Engineer: The target is a winged helix-turn-helix transcriptional regulator from a Methanomassiliicoccales archaeon.

Target sequence: MRGVERNRIAVFLIDPVVLYILAATSKRCLTVSEIAPVVNLPAATCYKLIYQMDKLGLVAFCGNGRNNGRGKAAAYTSVLKEMHLEMKNSVIVLRVTWKNGTSDEFRKDLVPQTAEKVTYGTMGVMPSEADAASE

Starting binder: GSVSLTFEEIVSLLEFAREVQKAMEGGDEEEADEEIDQAIEHFLSARGIKISRRKRRRMRRKVKKAVKGKKHGLIFFIFLIIYAAARA

A model of the two together, with the target as the first chain:
Amino acid sequence: MRGVERNRIAVFLIDPVVLYILAATSKRCLTVSEIAPVVNLPAATCYKLIYQMDKLGLVAFCGNGRNNGRGKAAAYTSVLKEMHLEMKNSVIVLRVTWKNGTSDEFRKDLVPQTAEKVTYGTMGVMPSEADAASE
Amino acid sequence: GSVSLTFEEIVSLLEFAREVQKAMEGGDEEEADEEIDQAIEHFLSARGIKISRRKRRRMRRKVKKAVKGKKHGLIFFIFLIIYAAARA
Repeated sequence: MRGVERNRIAVFLIDPVVLYILAATSKRCLTVSEIAPVVNLPAATCYKLIYQMDKLGLVAFCGNGRNNGRGKAAAYTSVLKEMHLEMKNSVIVLRVTWKNGTSDEFRKDLVPQTAEKVTYGTMGVMPSEADAASE
Repeated sequence: GSVSLTFEEIVSLLEFAREVQKAMEGGDEEEADEEIDQAIEHFLSARGIKISRRKRRRMRRKVKKAVKGKKHGLIFFIFLIIYAAARA
């Protein structure tokens, strides 16, 4: 996993909308039309987000479904099996287990004097990006 | 101190944050505050956590700020819960 892709995955995994999608598709295979109302997004916005999550490997194609009663539409399911968020000594650690059995760990240090970007993993790589992510 | 949340608990916090956001968008601030207070009380009591009325009002203010924090709303919300629970 390249560092840039890993950083993007970390940013996605702290996004509430992304987490809603992963939860909604955890045990279901759903089309974008079925996901969009669950997460309260316009269909076009939801489609773009699902496309990016698929590119990052956070959801996987799992078959075809209906698109509002007409035609076929791709359906997706979450590849996330389990997630734990821990806070210890002002460090946030996000541990994920994927359905294929592998795991990843992402860290963010909340102490100002450790504002350097060197950690085991990141939930927001750059201070300016973290500020934008907070907004 | 360390606090650990499972994915199910994280999703519950997100749903709670969504409820707070919807209440804040309703336009009536007093009605929104009441809904937020009830949601906080329900969320904490489901976890066996009791807090004083003063701590609940303080938490309501922090929860409202965390929900307005947007993308990091989950992290700020978890901080607020941990902070309130540590005082119990």

Analyst: All structures and binding changes here come from a computational model assessing predicted interfaces, not from measurement.

Engineer: Is K70→R in the binder favourable or unfavourable for binding?

Analyst: Neither; it is predicted to be neutral. Neither positive side chain at this loop position holds onto the target. The pose shifts and binder F77 meets target I92, but the starting binder remains the parent sequence.

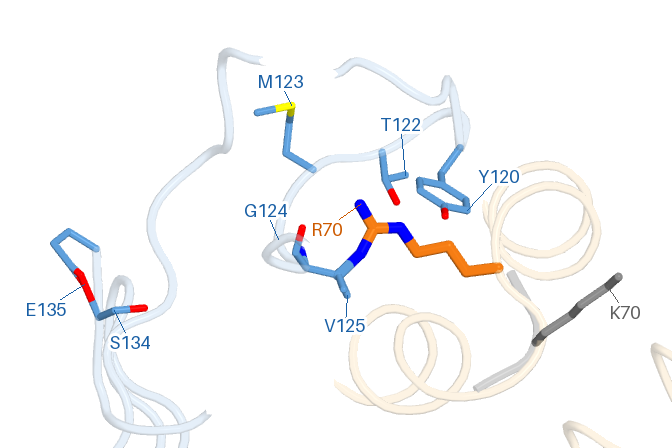
K70→R near target Y120, T122 and M123, with the old side chain gray, the new one orange and target residues blue. Throughout, dashed lines are the polar contacts of just the one model drawn; the discussion ignores those that don't recur across predictions.

Engineer: What does L5→H + K70→Y do to binding?

Analyst: It weakens predicted binding. Binder L5 sits in a strand, hydrogen-bonded backbone to backbone with target L85. Polar histidine may suit that spot poorly, but the mutant cannot be placed reliably and neither substitution is isolated.

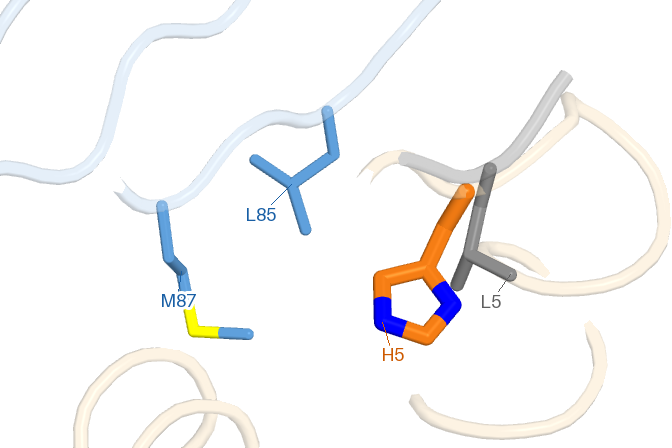
L5→H beside target L85 and M87.

Engineer: Your verdict on I78→Y: a help, a hindrance, or neither?

Analyst: A predicted help, and it becomes the parent sequence. In the binder's fourth helix, isoleucine has no lasting contact, while tyrosine grazes target K117. The gain may come from the shifted pose: binder V3 and L80 now pack against target M87 and L85 respectively, although binder I10 leaves target M83.

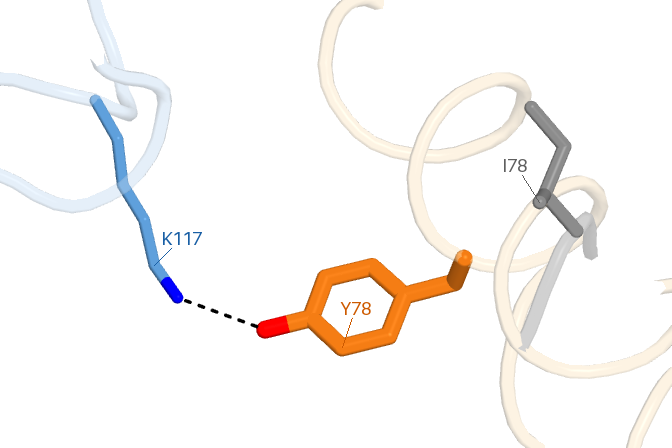
I78→Y near target K117, with the old binder laid onto the new pose.

Engineer: How does L5→M + L80→Y change affinity?

Analyst: It is expected to lower it. Methionine keeps the strand's backbone bond, but tyrosine loses binder L80's packing against target L85 and M87, perhaps being too bulky. Binder V3 and F77 also lose packing as the pose moves.

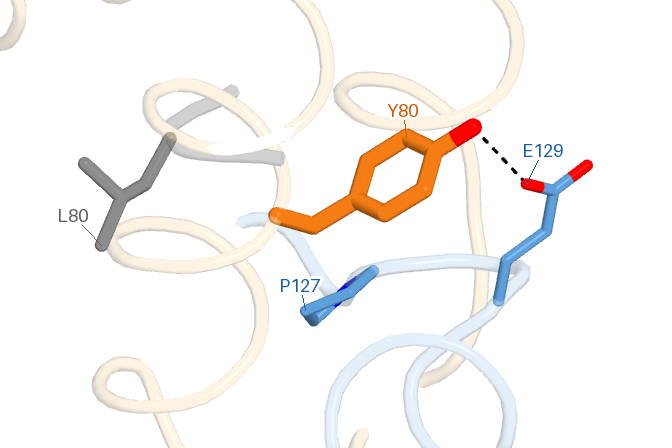
L80→Y near target P127 and E129, with the old binder laid onto the new pose.

Engineer: Is L5→I + L14→V favourable or unfavourable?

Analyst: Unfavourable in the model, with no dependable pose. Binder L14, in the first helix, lies against target P16, L19 and Y20. Shorter valine may not reach this hydrophobic patch, though the strand substitution could also be responsible.

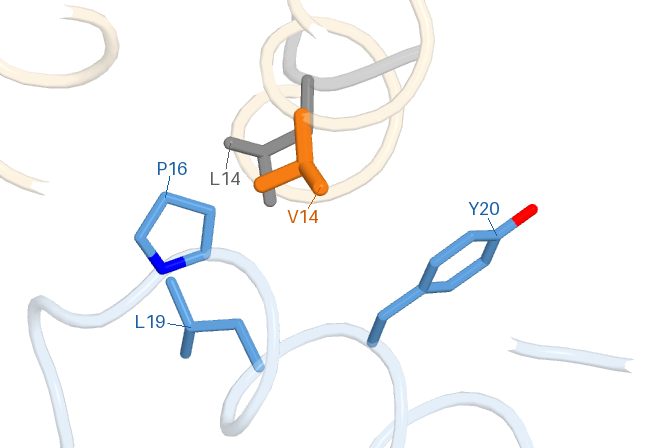
L14→V beside target P16, L19 and Y20.

Engineer: What does F77→V do to binding?

Analyst: It weakens modelled binding. The phenylalanine reaches from the fourth helix to target M87 and L110, whereas valine seems too small to touch either. Binder V3 and L80 also lose their packing on target M87, and new contacts from binder R18 and H72 apparently don't compensate.

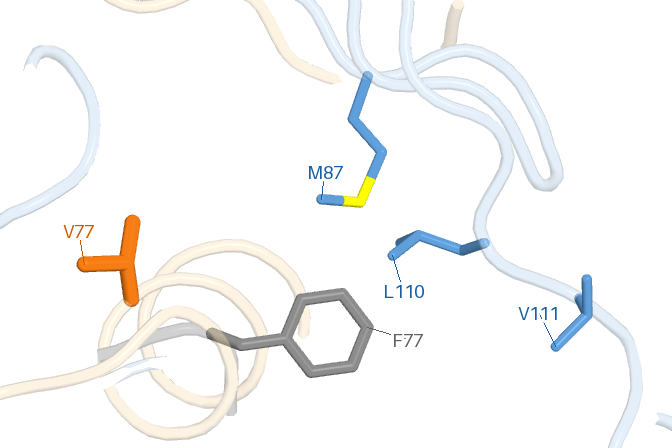
F77→V beside target M87, L110 and V111.

Engineer: Is H72→R a help, a hindrance, or neither?

Analyst: Neither, by the prediction, so it isn't kept. The fourth-helix histidine has no stable contact, and arginine only brushes target V17. Binder I10 regains target M83 without evident benefit.

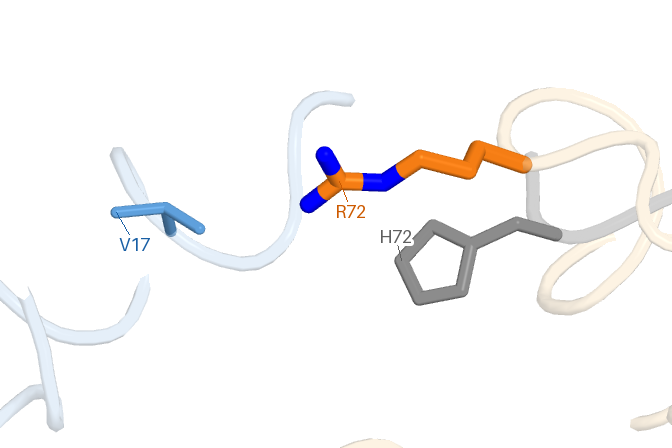
H72→R near target V17.

Engineer: How does S4→R + L14→F change affinity?

Analyst: Computed affinity falls. Arginine turns a glancing strand contact into a salt bridge with target E86. Phenylalanine keeps target P16 and L19 but loses leucine's packing and backbone hydrogen bond to Y20. That loss may outweigh the salt bridge, even though binder V11 moves against target Y20.

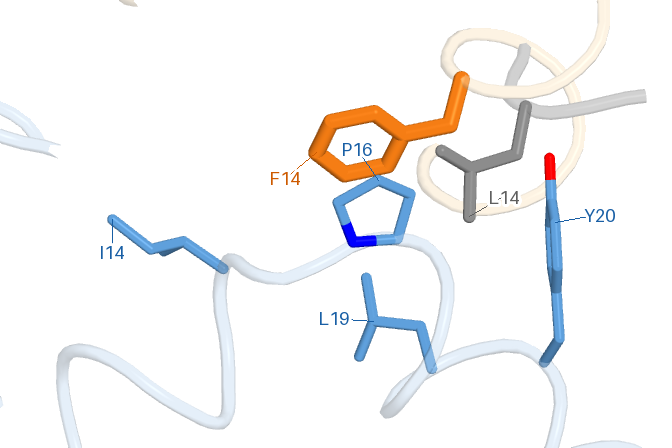
L14→F among target I14, P16, L19 and Y20.

Engineer: Is V3→L + K71→S + L80→Q favourable or unfavourable?

Analyst: It is predicted to be unfavourable, and the mutant's placement is uncertain. In the parent sequence, binder V3 and L80 both touch target M87, while loop residue K71 has no steady partner. Polar glutamine on a hydrophobic surface is a plausible cause, but an unproven one.

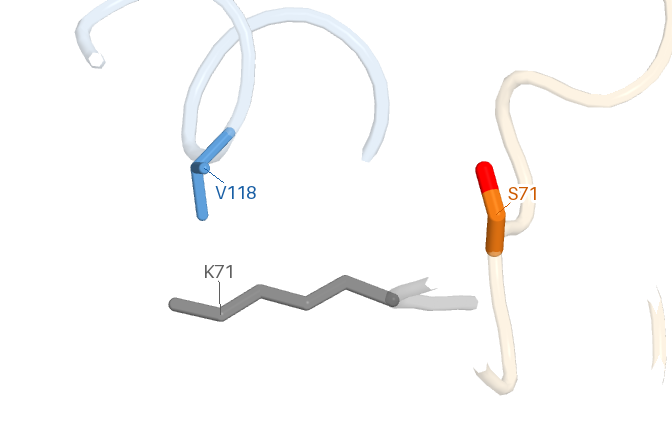
K71→S near target V118, with the mutant laid onto the earlier design's pose.

Engineer: What does L5→F + H72→R + G73→K do to binding?

Analyst: It greatly strengthens predicted binding, and all three enter the parent sequence. Phenylalanine keeps the backbone bond to target L85 and adds packing against it. Binder positions 72 and 73 have no settled contact before or after. In the shifted pose, binder S2 hydrogen-bonds to target E86 and binder F76 meets target P16, while binder E15 loses its bond to target Y20. No single substitution can take the credit.

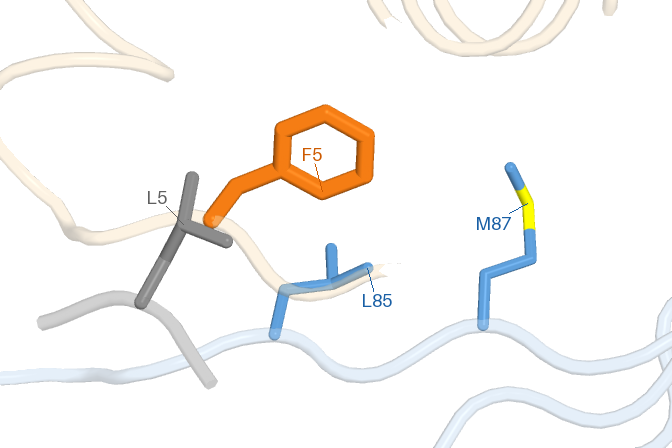
L5→F beside target L85 and M87.

Engineer: Your verdict on F79→L?

Analyst: A help in the model, and it is carried forward. Neither side chain holds the target from this fourth-helix position, so the effect looks indirect. Binder R72 gains a salt bridge with target D15 and packing on P16, and binder F7's backbone bonds to target E82.

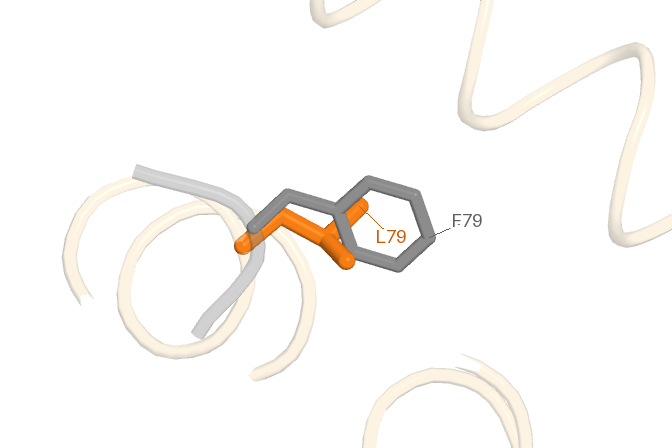
F79→L, with no target residue close enough to draw.

Engineer: How does K70→T + K73→M change affinity?

Analyst: Expected affinity is about the same, so the parent sequence stays. Binder position 70 still engages nothing, and methionine rests against target D15 as lysine now does, suggesting that this charge is dispensable. Binder F7's bond to target E82 disappears at little apparent cost.

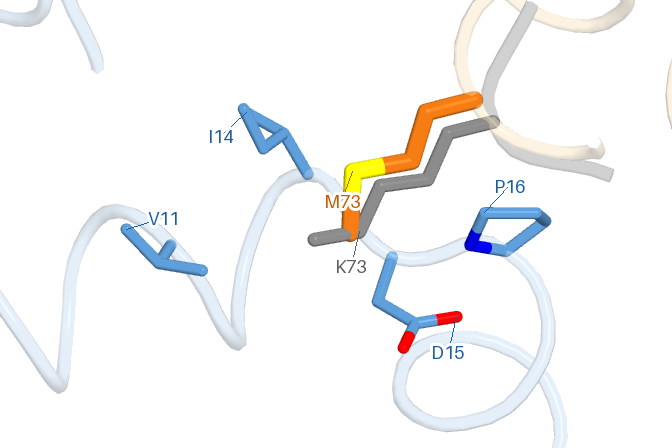
K73→M near target V11, I14, D15 and P16.

Engineer: Is V11→M + Y78→R favourable or unfavourable?

Analyst: Favourable, as computed, and both join the parent sequence. In the first helix, valine touches only target A23, while longer methionine also reaches L19 and Y20. Binder L14 regains its backbone bond to target Y20. Arginine gives up the packing that tyrosine has by now on target V118, G124 and M126, so the contacts point towards methionine, though no mutant separates the two.

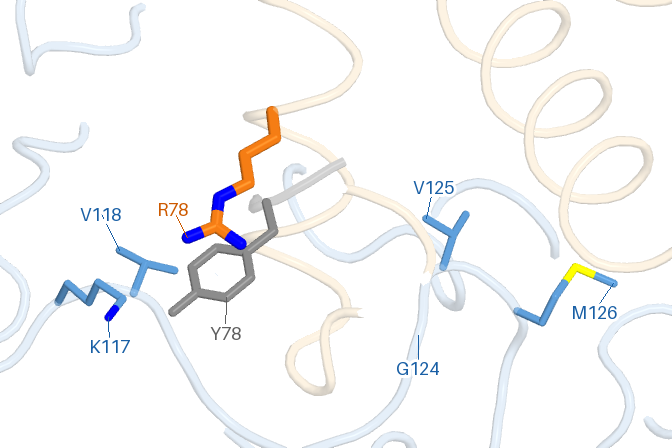
Y78→R near target V118, G124 and M126.

Engineer: What does K70→R + F76→S do to binding?

Analyst: It sharply weakens predicted binding. Binder F76 spans target I14, P16, L19 and L85, and small, polar serine holds none of them. Binder R72 also loses its salt bridge as the pose moves. K70→R makes no contact and is neutral alone in the starting binder, so the missing ring is the likely cause.

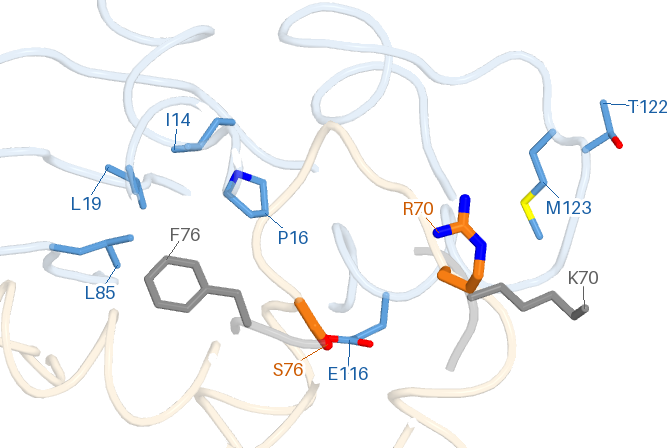
K70→R + F76→S with target I14, P16, L19, L85 and T122.

Engineer: Does Q21→E help, hinder, or neither?

Analyst: Neither, in the model, and it is left out. This first-helix position has no firm target contact, whether neutral or negatively charged. Binder F77 picks up target M126 to little effect.

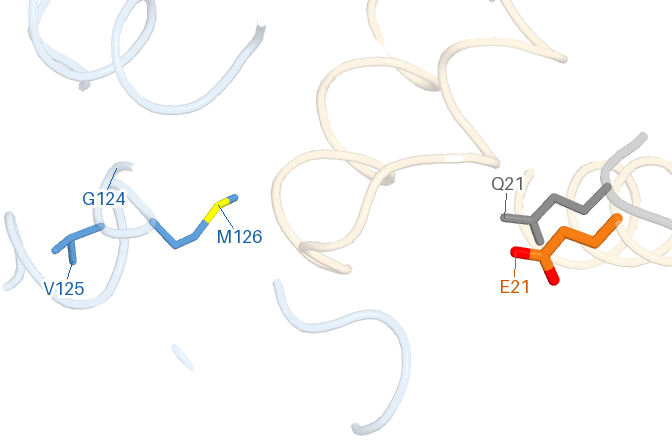
Q21→E near target G124, V125 and M126.

Engineer: How does F7→M change affinity?

Analyst: Predicted affinity drops steeply. The first-helix phenylalanine sits among target L19, A23, L80 and M83. Methionine keeps only the packing and backbone bond with M83, and binder F76 loses target I14. A flexible hydrophobic chain apparently cannot fill this site as the broad ring does.

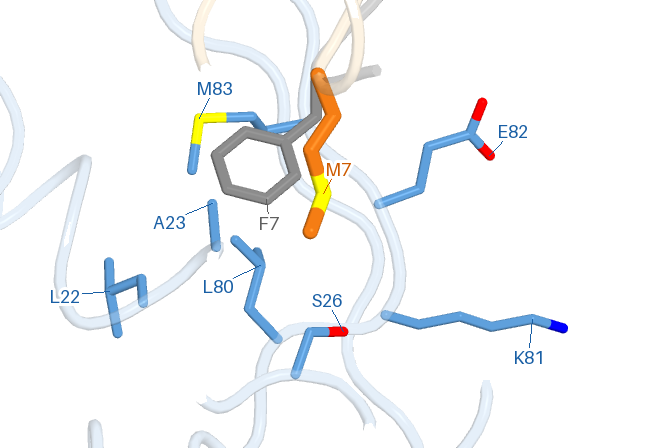
F7→M among target L22, A23, L80 and M83.

Engineer: Is F5→L + K73→F + I75→V favourable or unfavourable?

Analyst: Unfavourable, by the prediction. Leucine keeps the strand's backbone bond, and binder position 75 stays unengaged. The new phenylalanine retains target I14 but trades D15 for L110. Binder S2 loses its hydrogen bond and packing with target E86, which may matter, but no one substitution can be blamed.

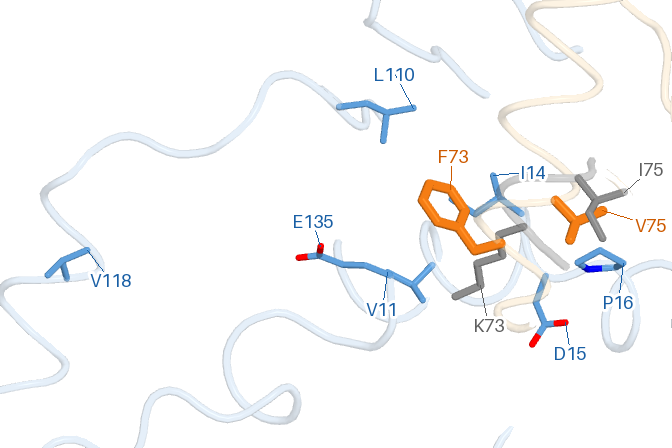
K73→F + I75→V near target I14, D15 and L110.

Engineer: What does I75→L do to binding?

Analyst: It weakens computed binding. Neither isomer makes lasting contact from the fourth helix, and the shifted pose even adds packing by binder S4 and F5. The contacts don't explain this result.

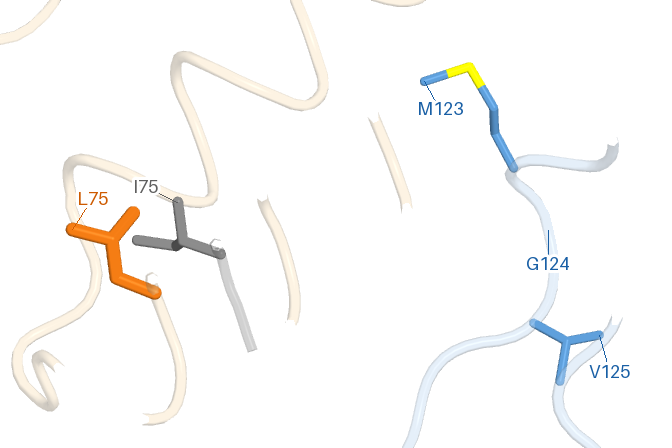
I75→L near target M123, G124 and V125.

Engineer: Your verdict on R18→P + K73→R + L74→M?

Analyst: A large predicted hindrance, with no trustworthy pose. Binder R18 hydrogen-bonds to target Y20 and the backbone of V38, binder K73 lies against target I14 and D15, and binder L74 has no steady partner. Proline cannot make arginine's bonds and tends to break helices, making it the main suspect, though it isn't tested alone.

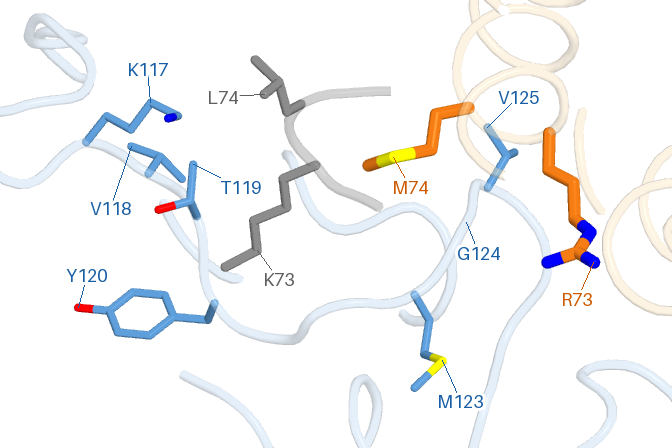
K73→R + L74→M near target K117, V118 and Y120, with the mutant laid onto the earlier design's pose.

Engineer: Which design is best overall?

Analyst: The one carrying L5→F + V11→M + H72→R + G73→K + I78→R + F79→L. It is predicted to bind far better than the starting binder, with a confidently modelled interface.

Final sequence: GSVSFTFEEIMSLLEFAREVQKAMEGGDEEEADEEIDQAIEHFLSARGIKISRRKRRRMRRKVKKAVKGKKRKLIFFRLLIIYAAARA

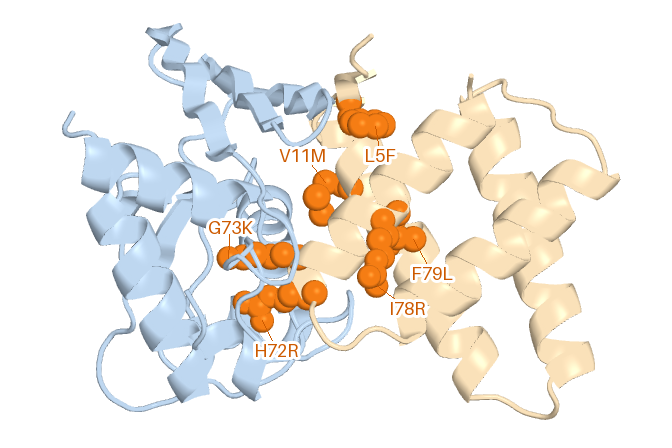
The final complex, with the target pale blue, the binder pale orange and side chains that differ from the start as orange spheres.

Engineer: What does this target want from a binder?

Analyst: The predictions favour backbone pairing surrounded by hydrophobic packing. Binder V3, F5 and F7 bond to the backbone of target M87, L85 and M83. Aromatic rings suit binder positions 7, 76 and 77, and possibly 5. Leucine suits binder positions 14 and 80, where mutants with other sizes or more polarity fare worse.

Around target Y20, the model favours binder L14, a long hydrophobic side chain at 11 and a hydrogen-bonding arginine at 18. Binder S2 and R72 add polar links to target E86 and D15.

The predictions argue against shrinking the aromatic anchors, putting polar groups on the hydrophobic patches or placing proline in the first helix. Binder positions 21 and 70 look tolerant, but 75 and 79 show that a residue without steady target contact can still alter predicted binding.